# A minibinder against a CxxC motif-containing protein

The target was a CxxC motif-containing protein from Eubacteriales.

Target sequence: MVKKEYICIVCPNSCRLEVTDDHGRLTVEGAGCKLGVAHGEKEYKSPERMLTTTVNIEGGTHRRLPVISDRELPRDKMEDCLKVLYSRTLKAPVACGQVIEQNICGTGVDIVASRSMKERG

Starting binder: SNYDFLNKEEIELRIEAVIDHLEKHYPKFKKKKGKKIVKKIFKNVAKEKGSGIPEMDEAAEFVFYIYR

Nothing here was measured: every structure and every effect on binding came from a computational prediction.

## The binder's second and third helices

The first mutation, Phe64 to Tyr in helix 3, was predicted to improve binding. Phe64 had rested against target Met50, Thr52 and Ile68, and the tyrosine kept the latter two. Tyrosine preserves the ring and adds a hydroxyl, which may suit a partly polar surface, but no new hydrogen bond appeared to explain the gain. This mutant became the parent, the design on which further mutations were made.

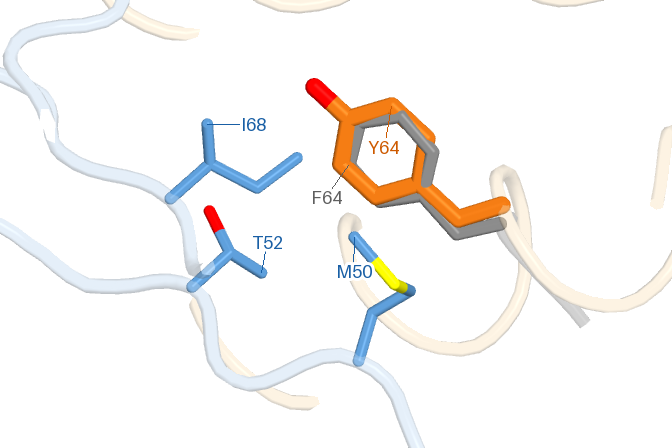
Binder Phe64 to Tyr beside target Met50, Thr52 and Ile68, with the old side chain gray, the new one orange and target residues blue. The close-ups each come from a single predicted structure, whose polar contacts are dashed; the text counts only contacts that most of the models share.

Ile53 to Val with Tyr65 to Ile, both in helix 3, was predicted to bind far worse. In the parent, Ile53 lay against target Arg64 and Tyr86, and Tyr65 against target Lys42. The mutant could not be placed reliably on the target. Both side chains had shrunk and may have lost their reach, but their effects could not be separated.

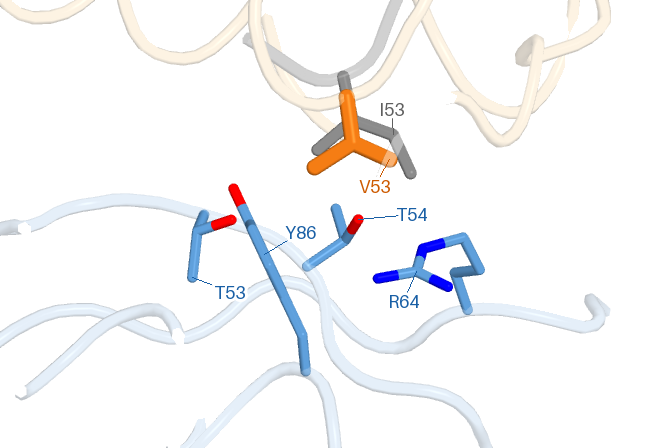
Binder Ile53 to Val, with target Thr53, Thr54, Arg64 and Tyr86.

Tyr65 to Thr alone left predicted binding about the same. The threonine touched target Glu43 instead of Lys42, while elsewhere the binder gained some packing and lost two hydrogen bonds from helix 2. The ring at position 65 therefore seemed dispensable, though the parent was retained.

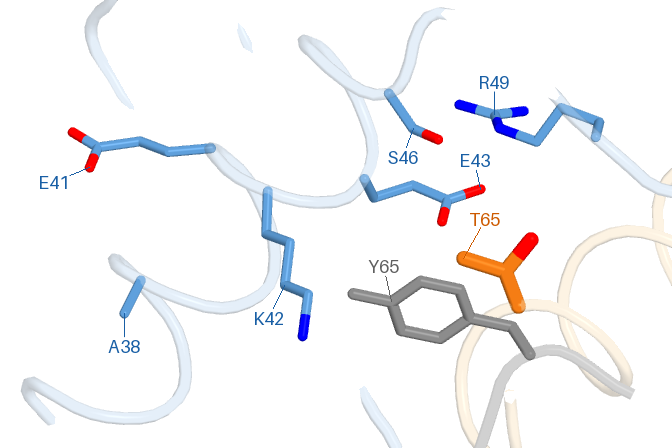
Binder Tyr65 to Thr near target Lys42, Glu43 and Ser46.

Changing Glu48 to Asn in helix 2 was predicted to impair binding severely. The glutamate had lain against target Pro12 and hydrogen-bonded to target Ser14, whereas the shorter, neutral asparagine made no lasting contact. Those losses alone were a doubtful explanation, since the previous mutant had shed the same two contacts at no net cost.

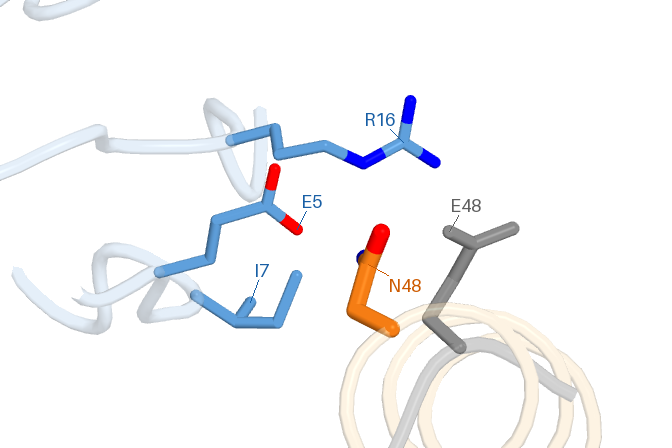
Binder Glu48 to Asn near target Glu5, Ile7 and Arg16, with the parent laid onto the mutant's pose.

A mutant combining Tyr64 to Ile and Tyr65 to Asp was predicted to bind much worse. The tyrosines had covered target Thr52, Ile68 and Lys42, and without them no dependable complex emerged. Isoleucine lacks a ring's broad face, and aspartate would bring negative charge near target Glu43. Either could have been responsible.

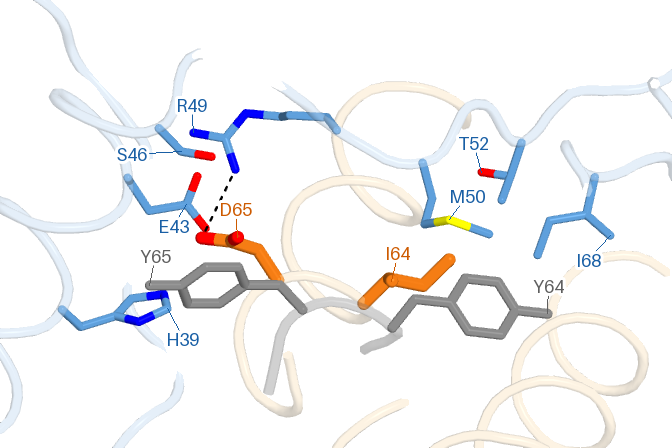
Binder Tyr64 to Ile and Tyr65 to Asp, with target Glu43, Met50, Thr52 and Ile68.

Glu48 to Ala made little difference to predicted binding, and the parent stayed. Alanine only grazed target Pro12 and Ser14, so the glutamate's hydrogen bond was apparently optional. The earlier result probably reflected something particular to asparagine, perhaps its weaker tendency to form a helix.

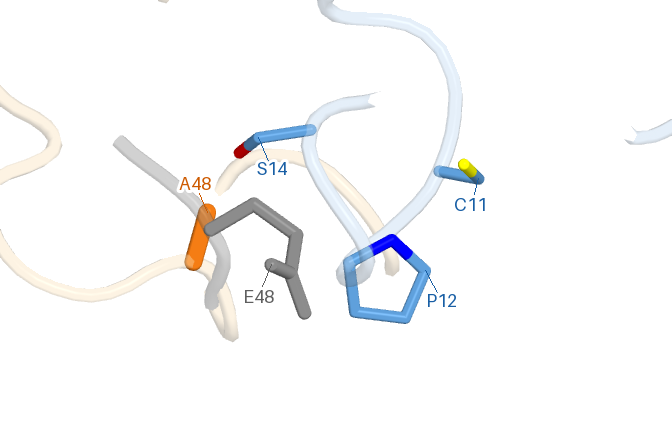
Binder Glu48 to Ala beside target Cys11, Pro12 and Ser14.

## Facing the target strand around Thr52

Arg14 to Phe in helix 1, together with Lys49 to Arg in helix 2, was predicted to bind better. Arg14 had hydrogen-bonded to target Thr52 and leaned on Thr53 and Thr54. Phenylalanine gave up the hydrogen bonds but packed against all three threonines and target Pro66. Threonines carry methyl groups, so this patch could plausibly suit a ring better than a charge. Position 49 touched target Ile9 before and after. Although neither mutation was tested alone, both were carried into the new parent.

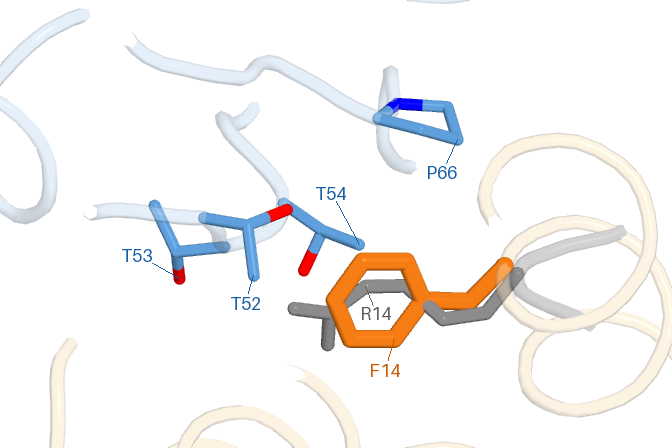
Binder Arg14 to Phe against target Thr52, Thr53, Thr54 and Pro66.

Pairing Asp4 to Arg with Ala60 to Gln was predicted to impair binding greatly. Asp4, in the N-terminal loop, had no persistent target contact, and Ala60 in helix 3 only brushed target Thr52. The mutant had no trustworthy placement. Glutamine may have been too large for the gap beside the strand, although the charge reversal could also have mattered.

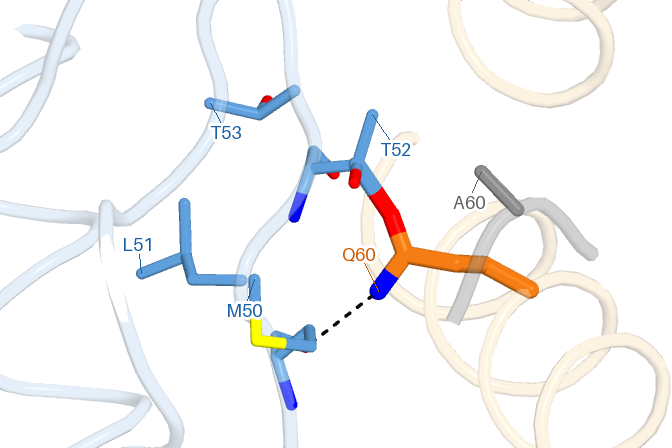
Binder Ala60 to Gln facing target Met50, Leu51, Thr52 and Thr53.

With Glu61 to Trp, in helix 3, the binder was predicted to bind far worse. The glutamate had formed salt bridges with target Lys42 and Arg49, while sitting close to the like charge of target Glu43. No convincing complex was found with tryptophan, whose large, rigid ring system may not have fitted there.

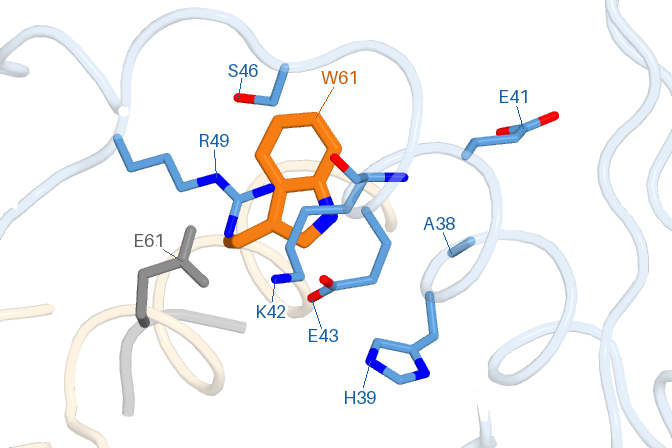
Binder Glu61 to Trp near target Lys42, Glu43 and Arg49, with the mutant laid onto the parent's pose.

Tyr64 to Ser was predicted to impair binding heavily. In this parent the tyrosine spanned target Met50, Thr52 and Ile68, and the serine mutant found no well-defined position on the target. Serine keeps a hydroxyl but offers little nonpolar surface, which suggested that the ring was what mattered.

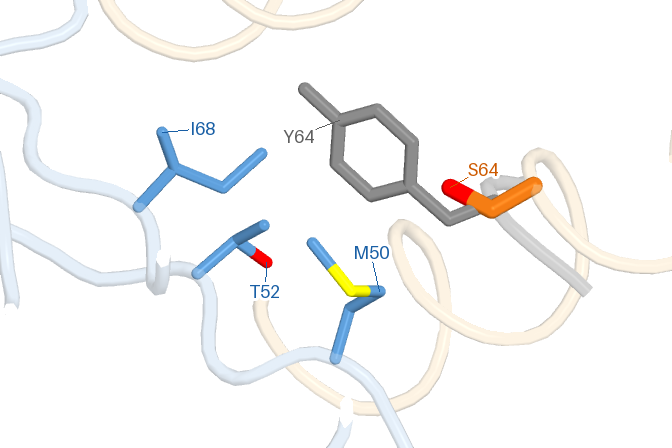
Binder Tyr64 to Ser, with target Met50, Thr52 and Ile68.

## Around the target's Tyr86, His62 and arginines

Glu16 to Gln in helix 1, combined with Asp57 to Pro in helix 3, was predicted to bind much worse. Glu16 had formed a salt bridge with target Arg115, which neutral glutamine hardly touched. Asp57 had hydrogen-bonded to target Thr53 and Tyr86, and proline made neither bond. Proline can also distort a helix, so there were several possible causes.

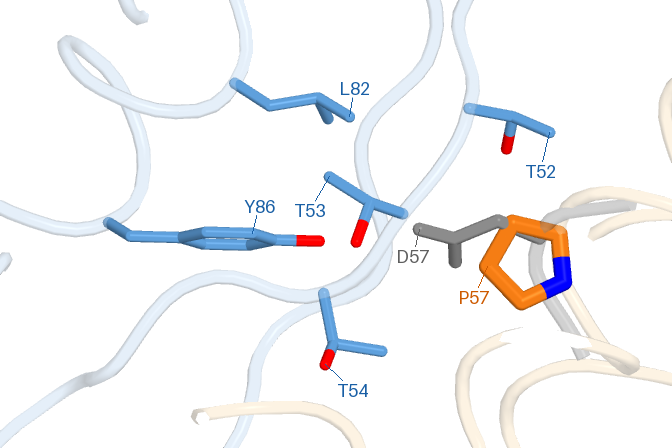
Binder Asp57 to Pro near target Thr52, Thr53 and Tyr86.

A large drop in predicted binding followed Leu6 to Phe, in the N-terminal loop, with Ile66 to Val, in helix 3. Leu6 had only skimmed target Thr54 and Arg64, and phenylalanine packed against Thr54. Valine kept the isoleucine's contact with target Leu35. Binder Phe62 lost touch with target Lys42, but these modest shifts did not explain so large a drop.

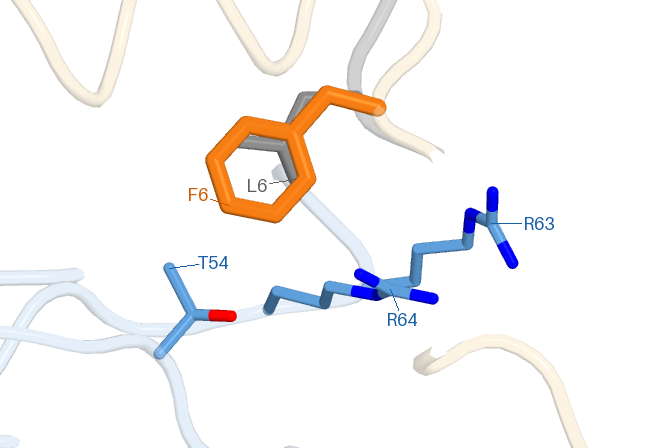
Binder Leu6 to Phe beside target Thr54, Arg63 and Arg64.

Ile53 to Glu was predicted to impair binding. The glutamate left the isoleucine's partners, target Arg64 and Tyr86, and hydrogen-bonded to target Thr53 and Thr54. Helix 1 also lost contacts with target His62 and Pro66. The new bonds apparently did not repay the lost packing and the cost of drawing a charged group out of water.

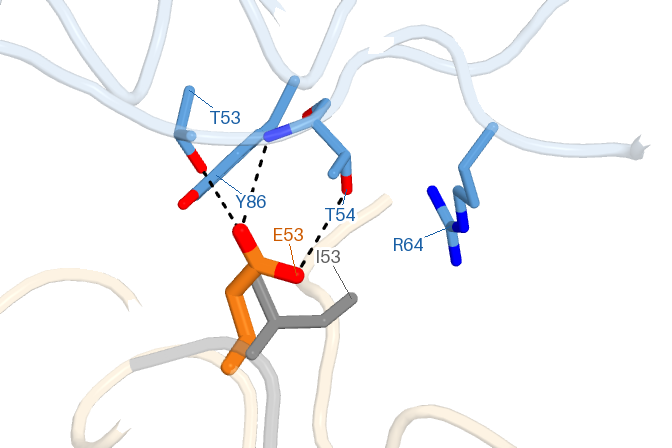
Binder Ile53 to Glu among target Thr53, Thr54, Arg64 and Tyr86.

The Glu10 to Leu mutant, altered in helix 1, was predicted to bind worse. Leucine lay against target His62, Arg63 and Arg64 but could not replace the glutamate's salt bridge with Arg63, and binder Ile53 slipped off target Tyr86. Against this basic stretch, a complementary charge seemed more useful than added nonpolar contact.

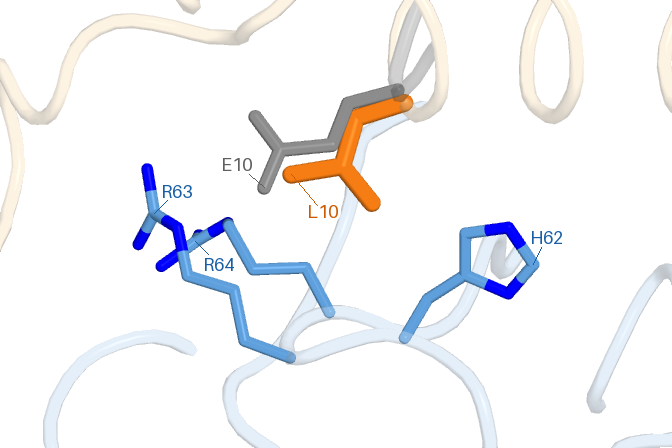
Binder Glu10 to Leu beside target His62, Arg63 and Arg64.

Introducing Ala60 to Lys and Glu61 to Arg was predicted to impair binding sharply, and the complex could not be modelled with confidence. A long side chain replaced the alanine next to target Thr52, and a positive charge replaced the glutamate paired with target Lys42 and Arg49. Crowding, repulsion or both may have been involved.

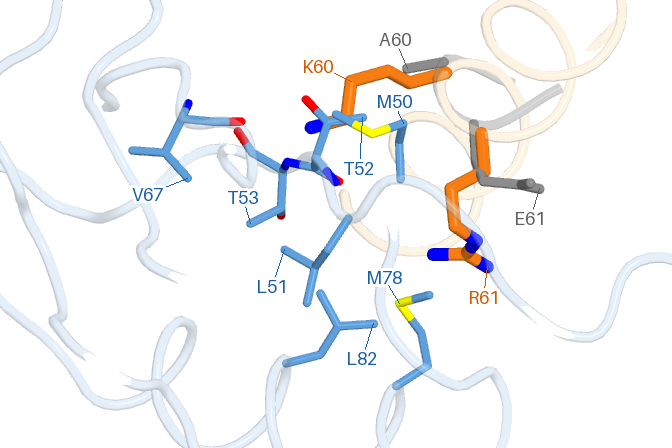
Binder Ala60 to Lys and Glu61 to Arg near target Leu51, Thr52 and Met78, with the mutant laid onto the parent's pose.

Glu9 to Ala in helix 1, with Arg49 to Lys, was predicted to bind about as well as the parent, which was kept. Alanine lost the glutamate's hydrogen bond to target His62, and lysine touched target Ile9 as arginine had. Since restoring Lys49 carried no evident cost, Phe14 looked the likelier source of the earlier gain, though the change at position 9 left some doubt.

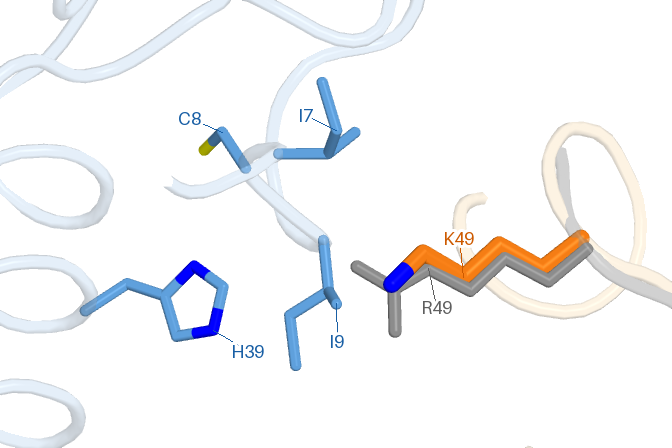
Binder Arg49 to Lys near target Ile7, Cys8 and Ile9.

Leu13 to Trp in helix 1, along with Ile53 to Pro, was predicted to bind far worse. Leu13 had nestled among target His62, Pro66 and Arg115, and Ile53 against target Arg64 and Tyr86. No credible arrangement was found for the mutant. Tryptophan may have overfilled its site, or proline may have disturbed helix 3 and its packing.

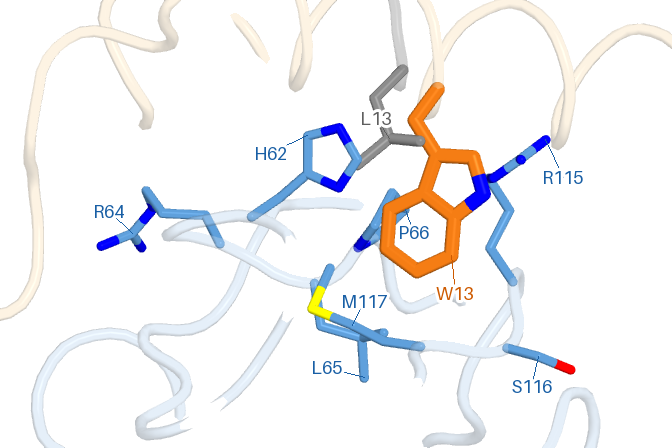
Binder Leu13 to Trp among target His62, Pro66 and Arg115, with the mutant laid onto the parent's pose.

## The middle of helix 3 and the N-terminal loop

Glu61 to Met with Phe62 to Lys was predicted to improve binding. Methionine abandoned the salt bridges to target Lys42 and Arg49 and settled against target Leu51 and Met78. Phe62 had touched target Ile9, Val10, His39 and Lys42, of which lysine kept only Ile9, and helix 2 lost contacts too. A slim, flexible methionine may have reached a nonpolar patch that tryptophan could not use, while also removing the negative charge near target Glu43. The credit could not be divided, and both mutations entered the parent.

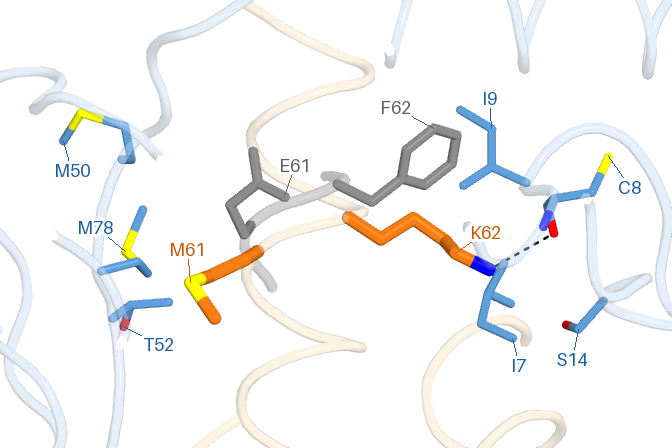
Binder Glu61 to Met and Phe62 to Lys, with target Ile9, Met50, Thr52 and Met78.

Tyr3 to Trp, in the N-terminal loop, left predicted binding essentially unchanged and was not adopted. Either ring made only glancing contact with target Arg63 and Arg64, so the extra bulk seemed to have little to press against.

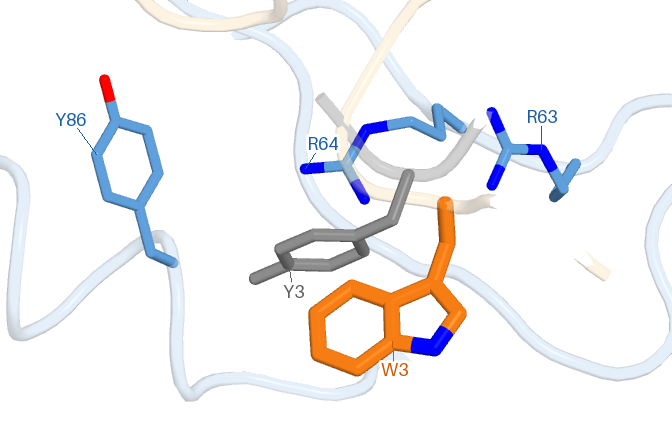
Binder Tyr3 to Trp near target Arg63, Arg64 and Tyr86.

## What the target wants from a binder

The best design carried Arg14 to Phe, Lys49 to Arg, Glu61 to Met, Phe62 to Lys and Phe64 to Tyr. It was predicted to bind far better than the starting binder, with a confidently modelled interface.

Final binder: SNYDFLNKEEIELFIEAVIDHLEKHYPKFKKKKGKKIVKKIFKNVAKERGSGIPEMDEAAMKVYYIYR

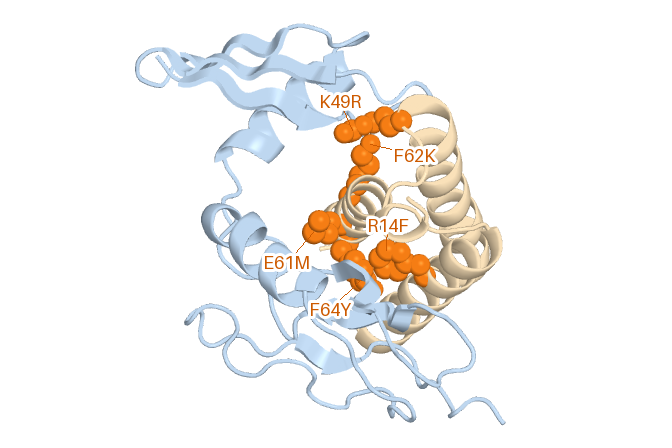
The final complex, with the target pale blue, the binder pale orange and side chains that differ from the start shown as orange spheres.

The predictions favored nonpolar cover from helices 1 and 3, centered on the target strand from Thr52 to Thr54. The clearest preferences were for an aromatic ring at binder position 64, ideally tyrosine, and for isoleucine over glutamate at 53. Phe14 on the threonines and Met61 against target Leu51 and Met78 were also favored, though each arrived with a second mutation. Leu13 stayed against target Pro66.

Around this core, the favored design placed acids opposite the target's arginines: binder Glu10 at Arg63, and binder Glu16 and Asp20 at Arg115. Binder Asp57 hydrogen-bonded to target Thr53 and Tyr86. Of these acids, only Glu10 was tested alone. Binder positions 3, 9, 49 and 65 tolerated some change, and helix 2 made no steady target contact in the final model.

The predictions argued against serine at binder position 64, tryptophan at 61, asparagine at 48 and leucine at 10. On the weaker evidence of double mutants, they also discouraged enlarging Ala60 or Leu13 and putting proline into helix 3.